Engineer: The target is the bacterial protein PZ12b: MKLNLKKSFQKDFDKLLLNGFDDSVLKEVILTLRKKEPLPPPFKDHALKGVWKPYRECHIKPDVLLVYRVKDNVLTLVRLGSHSELF

The starting design is a 65-residue minibinder: GLDEEDVTFDSAADVLRLMNFYRELAQLIRAGASRAEKERLMRRYIRESGRPELGRMVFHALMHQ

Predicted complex (target, then binder):
């Protein structure tokens, strides 16, 4: 599956990394999603609604959410951050 | 949809290589490493990935946060 990193995700990722974010769990999630495998229950992976349709979100950490989409064999990473920052 | 600043990859190895470059560069920045150290890291990523434009783009983005 092809991976696409949106500019918005890149900016979110830069900011978090510069503040010491550990990306090991995020790497595992990306690898799992690229295989078209379901995320384990602790990630609380689910579809978003309304203006966020057709995106999905999961919890990298309790306070760090990943917003993403899978379409046409492309995994697109859209946002990375706290609920209040994203929503 | 894709735009010109989106980054795309076909392999897991290339994705991981990029993410490691991001992490290592951020670690050097947080540690107050010299510009020369950070540039050597960028040149290593460029050499190993074969993606000079991407290497420079990531470098610029993190250095100008």
């Amino acid at each position: 599956m092809k991976l696409n990193l949106k500019k918005s995700f890149q900016k979110d990722f830069d900011k978090l990394l510069l503040n010491g974010f550990d990306d090991s769990v995020l790497k595992e999630v990306i690898l799992t999603l690229r295989k078209k495998e379901p995320l384990p229950p602790p990630f609380k992976d689910h579809a978003l609604k309304g203006v966020w349709k057709p995106y999905r979100e999961c919890h990298i950490k309790p306070d760090v959410l990943l917003v993403y989409r899978v379409k046409d064999n492309v995994l697109t990473l859209v946002r990375l951050g706290s609920h209040s920052e994203l929503f | 949809g894709l735009d010109e600043e989106d980054v795309t990859f076909d392999s897991a190895a290339d994705v991981l290589r990029l993410m490691n470059f991001y992490r290592e560069l951020a670690q050097l920045i947080r540690a107050g490493a010299s510009r020369a150290e950070k540039e050597r890291l960028m040149r290593r990523y460029i050499r190993e990935s074969g993606r000079p434009e991407l290497g420079r783009m990531v470098f610029h983005a993190l250095m100008h946060q």

Where do they meet?

Analyst: The binder's strand pairs with a target strand, Val7 and Phe9 making backbone hydrogen bonds to target Leu5 and Leu3. Just before it, binder Asp6 forms a salt bridge with target Lys6. The binder's first helix covers a largely hydrophobic surface that includes target Phe13, Leu17, Leu18, Leu26 and Ile30, while its third helix reaches target Asp14 and Leu18. All structures and outcomes here are computed, so experiments might show something different. Residues are the binder's unless I assign them to the target.

Engineer: Predict the consequence of Leu16 to Val and Arg30 to Met for target engagement.

Analyst: Probably no change in modelled engagement, so the start remains the working design. In the first helix, the shorter Val16 keeps target Leu31 but loses target Lys27. Met30 still lies against target Leu18 and Gly20, without arginine's hydrogen bond to that leucine's backbone. Those lost contacts appear dispensable here.

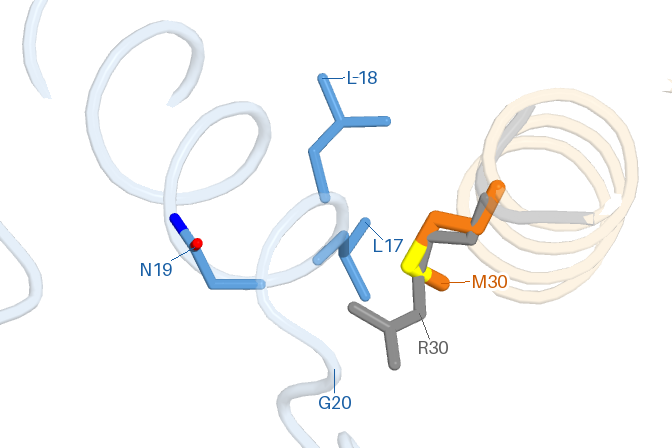
Arg30 to Met beside target Leu17, Leu18, Asn19 and Gly20, with the old side chain gray, the new one orange and the target's residues blue. Dashes in these pictures mark polar contacts in a single prediction; the text follows the consensus of the predictions, so the two can differ.

Engineer: Do Met19 to Asp and Leu62 to Met reduce affinity?

Analyst: Yes, predicted affinity falls sharply. Met19 sits against target Leu26, Lys27 and Ile30, and Leu62 against target Asp14 and Leu18. The mutant cannot be placed reliably, so its contacts are unknown. Burying a carboxylate among hydrophobic side chains is a plausible cause, though the swaps aren't separated.

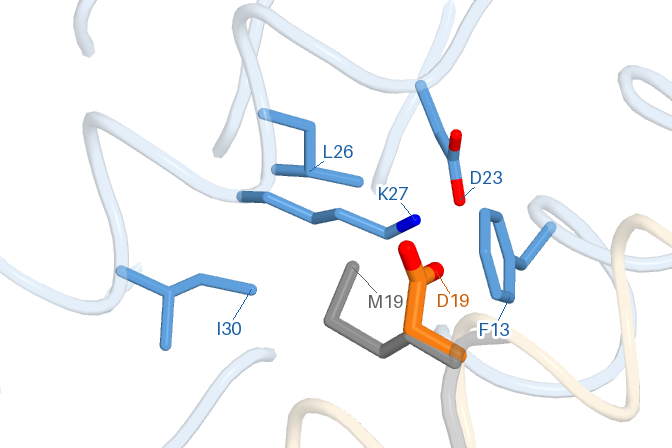
Met19 to Asp, laid onto the working design's pose, near target Phe13, Leu26, Lys27 and Ile30.

Engineer: Does the binder bind better with Glu5 to Asp and Phe9 to Tyr?

Analyst: No, predicted binding is about the same. Asp5 keeps the loop's contact with target Lys7 and adds a backbone hydrogen bond to target Gln10. Tyr9 pairs with target Leu3 just as phenylalanine does, through main-chain atoms that both residues share.

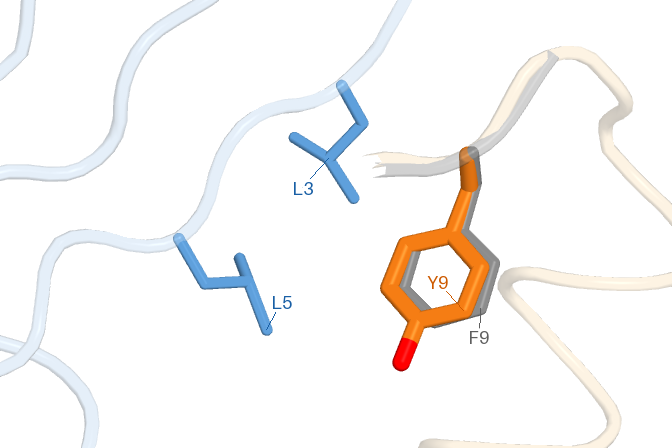
Phe9 to Tyr beside target Leu3 and Leu5.

Engineer: What should Leu16 to Val with Tyr22 to Phe do to engagement?

Analyst: Little change is expected. Val16 this time retains both target Lys27 and Leu31. Phe22 keeps tyrosine's contacts with target Phe13 and Leu17 and also meets target Asp14, while Asp3 gains a salt bridge to target Lys6. The tyrosine hydroxyl seems to contribute little in this setting.

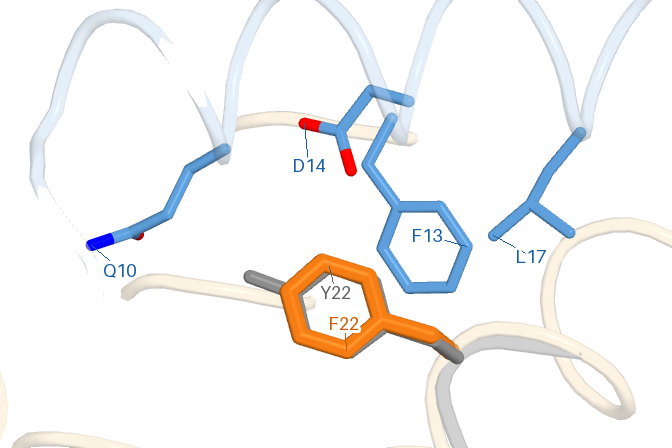
Tyr22 to Phe among target Gln10, Phe13, Asp14 and Leu17.

Engineer: Do Asp6 to Met and Met19 to Arg lower affinity?

Analyst: Yes, computed affinity drops greatly, and no dependable bound structure emerges. Met6 cannot form aspartate's salt bridge with target Lys6, and Arg19 brings charge to the patch around target Leu26 and Ile30. Mutants with either charge at 19 fare badly, which suggests a need for a nonpolar residue, although each carries another swap.

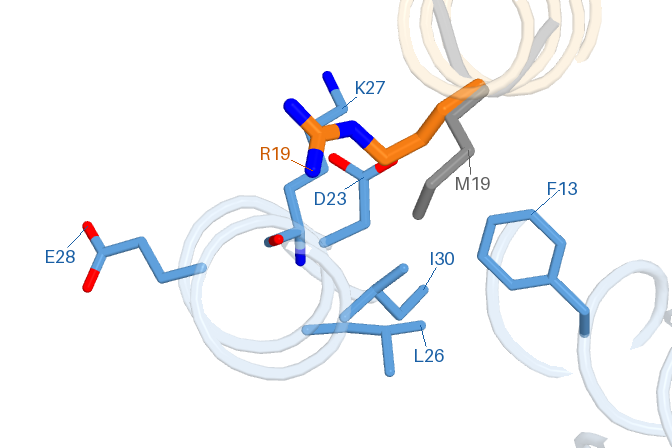
Met19 to Arg, laid onto the working design's pose, near target Phe13, Leu26, Lys27 and Ile30.

Engineer: Is binding better with Ser11 to Gln and Ala61 to Tyr?

Analyst: No, it is modelled as about the same. Gln11, like serine, only grazes target Arg34. Ala61 brushes target Asp14, and tyrosine extends that faint contact to target Lys7 and Gln10. Elsewhere, Asp10 gains a salt bridge with target Lys2, and Tyr22 hydrogen-bonds to target Gln10 and meets target Asp14, all without evident benefit.

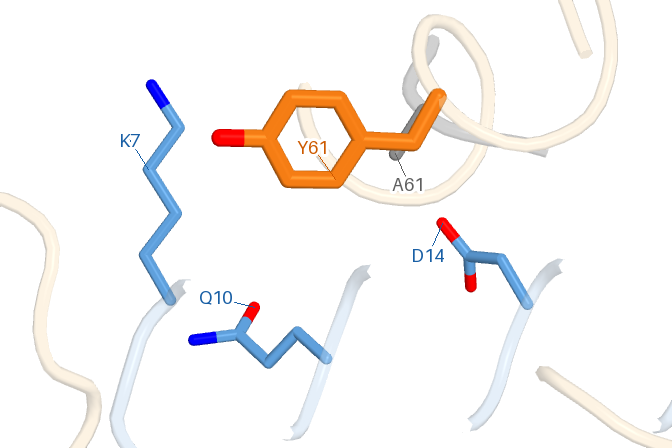
Ala61 to Tyr near target Lys7, Gln10 and Asp14.

Engineer: Predict the effect of Glu4 to Leu and Arg30 to Phe.

Analyst: Stronger engagement is predicted, and this becomes the working design. Glu4 has no lasting partner, whereas Leu4 rests against target Gln10 and Lys11, whose side chains offer nonpolar stretches below their polar tips. Phe30 stays on target Leu18 and Gly20 but gives up the hydrogen bond. Val15 also gains contact with target Leu5, and Tyr22 with target Asp14. The new loop packing may help, but neither swap is isolated.

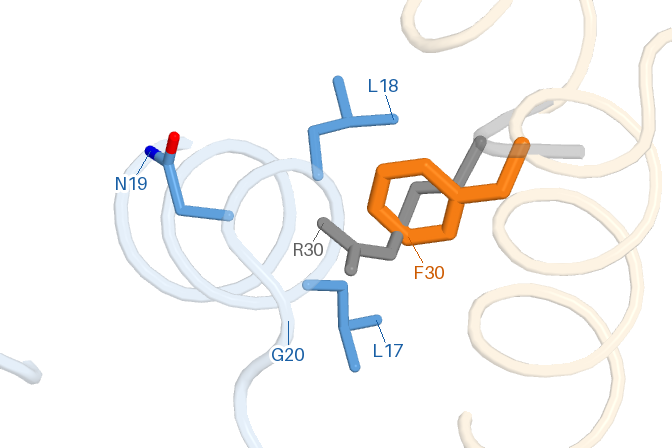
Arg30 to Phe beside target Leu17, Leu18, Asn19 and Gly20.

Engineer: Do Asp6 to Trp and Leu16 to Ile reduce affinity?

Analyst: No, predicted affinity seems steady. Trp6 lies against target Asn4 and Lys6, losing aspartate's salt bridge and its hydrogen bond to the backbone of target Lys7. Ile16 keeps only target Lys27, and Leu4 loses target Lys11. Neighbors may compensate: Glu5 leaves target Gln10 to form a salt bridge with target Lys6 and a backbone pairing with target Lys7, while Thr8 hydrogen-bonds to target Asn4.

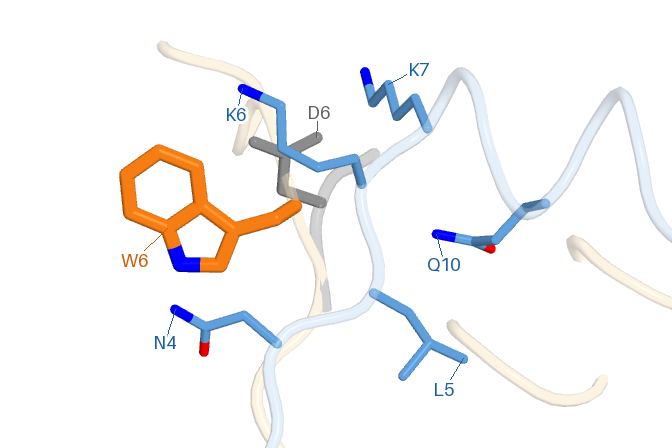
Asp6 to Trp near target Asn4, Lys6 and Lys7.

Engineer: Does it bind better with Asp3 to Pro and Phe30 to Arg?

Analyst: Yes, predicted binding is better, and both swaps enter the working design. Arg30 regains its hydrogen bond to the backbone of target Leu18, and Tyr22 gains one to target Gln10. Neither Asp3 nor Pro3 holds the target steadily, though proline might stiffen the loop. With position 30 back to its starting residue, the net gain over the start belongs to Pro3 and Leu4 together.

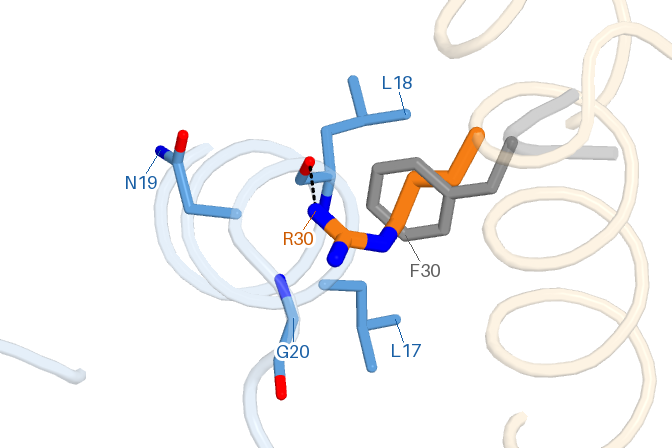
Phe30 to Arg beside target Leu17, Leu18, Asn19 and Gly20.

Engineer: What follows for engagement from Asp6 to Val and Thr8 to Leu?

Analyst: It is expected to be far weaker. Val6 touches target Leu5 and Gln10, giving up the salt bridge to target Lys6 and the hydrogen bond to target Lys7. Position 8 shifts from target Lys2 to target Asn4. Leu4 loses its packing and Glu5 its bond to target Gln10, so the loop may be dislodged. New contacts farther along, with target Lys2, Asp23 and Arg34, apparently cannot compensate.

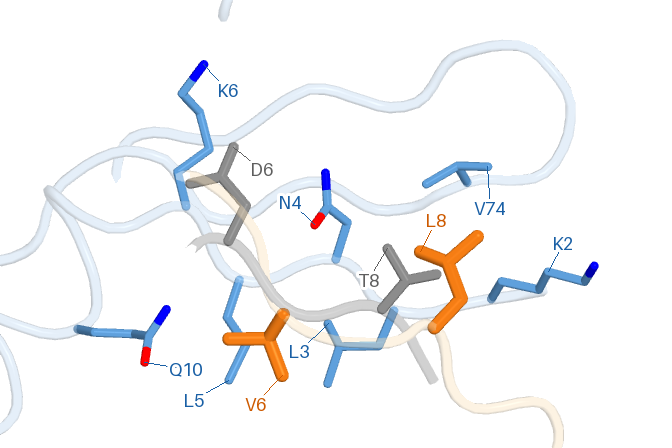
Asp6 to Val and Thr8 to Leu near target Lys2, Asn4, Leu5, Lys6 and Gln10.

Engineer: Does Tyr22 to Arg reduce affinity?

Analyst: No, computed affinity increases, making this the working design. Tyrosine hydrogen-bonds to target Gln10 and lies against target Phe13, Asp14 and Leu17. Arginine keeps that bond, rests along target Gln10 and Phe13, and adds a salt bridge to target Asp14, while Arg23 picks up target Leu17. This lone swap earns the credit, plausibly because its long stem preserves packing while its positive tip complements the aspartate.

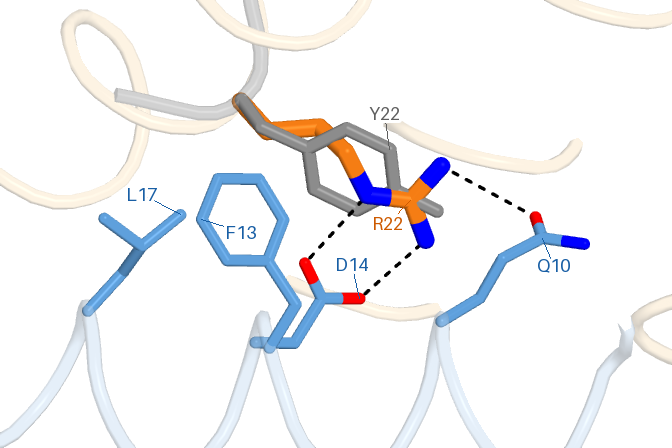
Tyr22 to Arg among target Gln10, Phe13, Asp14 and Leu17.

Engineer: Is binding better with Thr8 to Ile?

Analyst: No, the prediction is about the same. Ile8 keeps target Lys2 and adds target Asn4. Threonine and isoleucine both branch at the beta carbon, a shape that suits strands and may explain the tolerance.

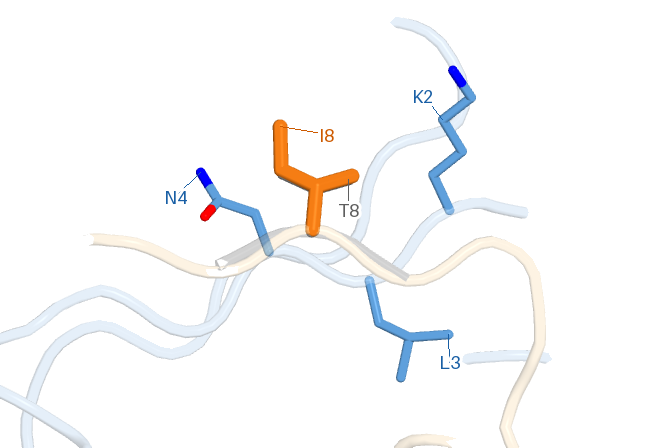
Thr8 to Ile beside target Lys2, Leu3 and Asn4.

Engineer: Predict engagement with Glu5 to Gln and Leu16 to Tyr.

Analyst: Probably unchanged, as modelled. Gln5 preserves the backbone hydrogen bond to target Gln10, which needs no side-chain charge. Tyr16 loses target Leu31 but stays against target Lys27 and hydrogen-bonds to its backbone, perhaps an even trade.

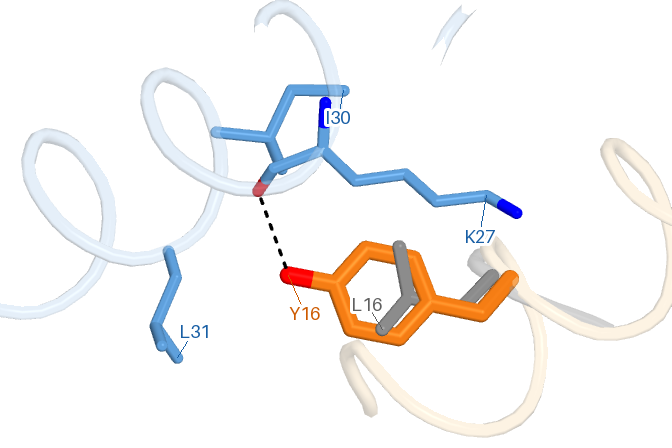
Leu16 to Tyr near target Lys27, Ile30 and Leu31.

Engineer: Do Asp6 to Glu and Arg22 to Glu cost affinity?

Analyst: Yes, predicted affinity decreases. Glu22 keeps target Gln10 and Phe13, but puts a negative charge beside target Asp14 in place of the salt bridge. Glu6 touches target Asn4 and Lys6 yet loses its own salt bridge, and Leu4 and Glu5 release target Gln10 as new hydrogen bonds form to target Lys7 and Asn4. Both repulsion and loop rearrangement could contribute.

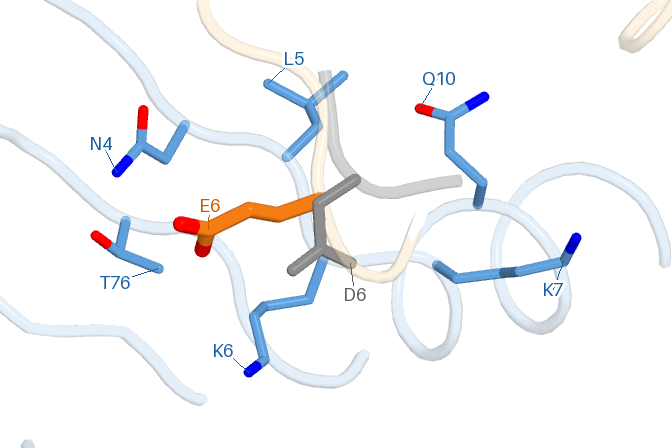
Asp6 to Glu near target Asn4, Lys6, Lys7 and Gln10.

Engineer: Does the binder do better with Arg30 to Met alone?

Analyst: No, computed binding is much the same. Met30 retains target Leu18 but loses the hydrogen bond to its backbone and the contact with target Gly20. Neither seems to carry much of the interface.

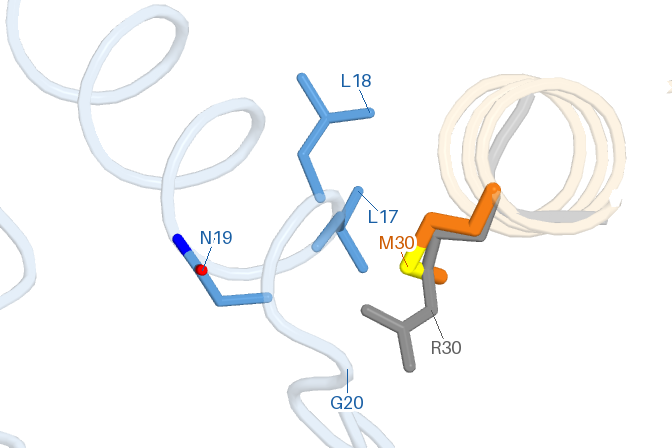
Arg30 to Met beside target Leu17, Leu18, Asn19 and Gly20.

Engineer: What consequence do you expect from Val15 to Leu and Arg22 to Gln?

Analyst: The prediction is weaker engagement. Leu15 keeps target Leu3 and Leu5 and reaches target Ile30. Gln22 stays on target Phe13, but loses target Gln10 and offers target Asp14 only a neutral hydrogen bond. Meanwhile Thr8 moves from target Lys2 to target Asn4, and Asp10 forms a salt bridge with that lysine. Losing arginine's interactions is a likely cause, though the larger Leu15 may share responsibility.

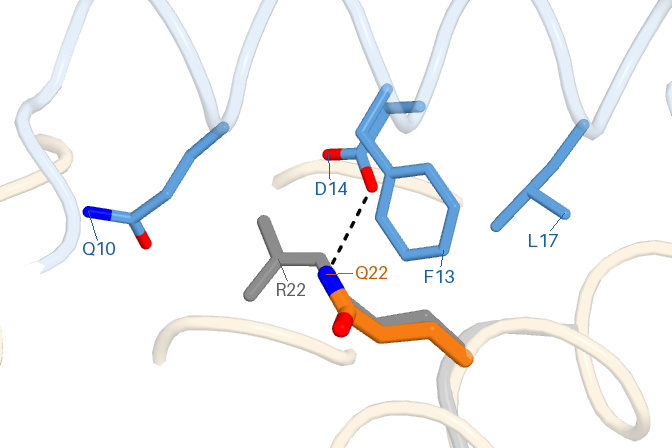
Arg22 to Gln among target Gln10, Phe13, Asp14 and Leu17.

Engineer: Do Glu5 to Val and Arg30 to Asp reduce affinity?

Analyst: No, modelled affinity holds steady. Val5 maintains the backbone hydrogen bond to target Gln10. Asp30 has no persistent contact, giving up target Leu18 and Gly20, which again suggests that position 30 is peripheral.

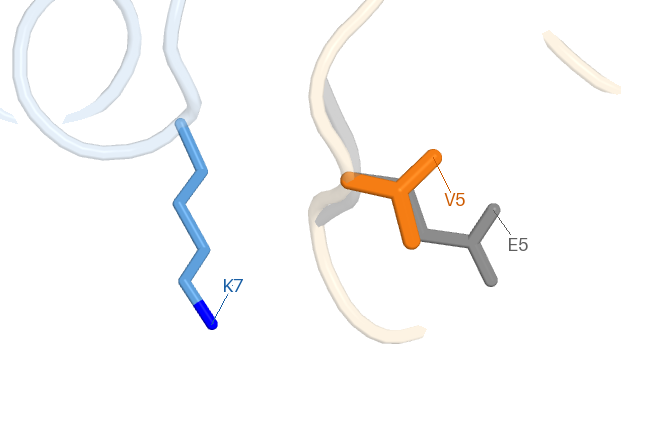
Glu5 to Val beside target Lys7.

Engineer: Which design ranks highest overall?

Analyst: The working design carrying Asp3 to Pro, Glu4 to Leu and Tyr22 to Arg: GLPLEDVTFDSAADVLRLMNFRRELAQLIRAGASRAEKERLMRRYIRESGRPELGRMVFHALMHQ

It ranks far above the start in the predictions, and its interface is modelled with confidence.

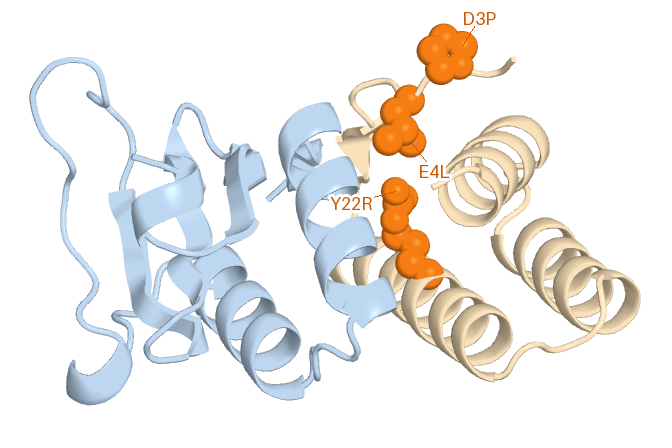
The whole final complex, with the target pale blue, the binder pale orange and the side chains that differ from the start as orange spheres.

Engineer: What does this target want from a binder?

Analyst: The predictions favor backbone pairing of Val7 and Phe9 with the target's strand, next to a helix that places nonpolar Met19 against target Phe13, Leu26 and Ile30. The clearest single preference is Arg22, long and positive, spanning target Gln10, Phe13 and Asp14. In the loop, they favor Pro3 together with a hydrophobic Leu4 against target Gln10 and Lys11. Asp6 suits target Lys6, although a tryptophan mutant holds level with Glu5 supplying the salt bridge. Positions 5, 16 and 30 tolerate varied side chains.

They disfavor charge at 19, glutamate or glutamine at 22, and swaps around 6 and 8 that pull Leu4 entirely off the target. Each of those cautions is an inference from mutants with paired swaps.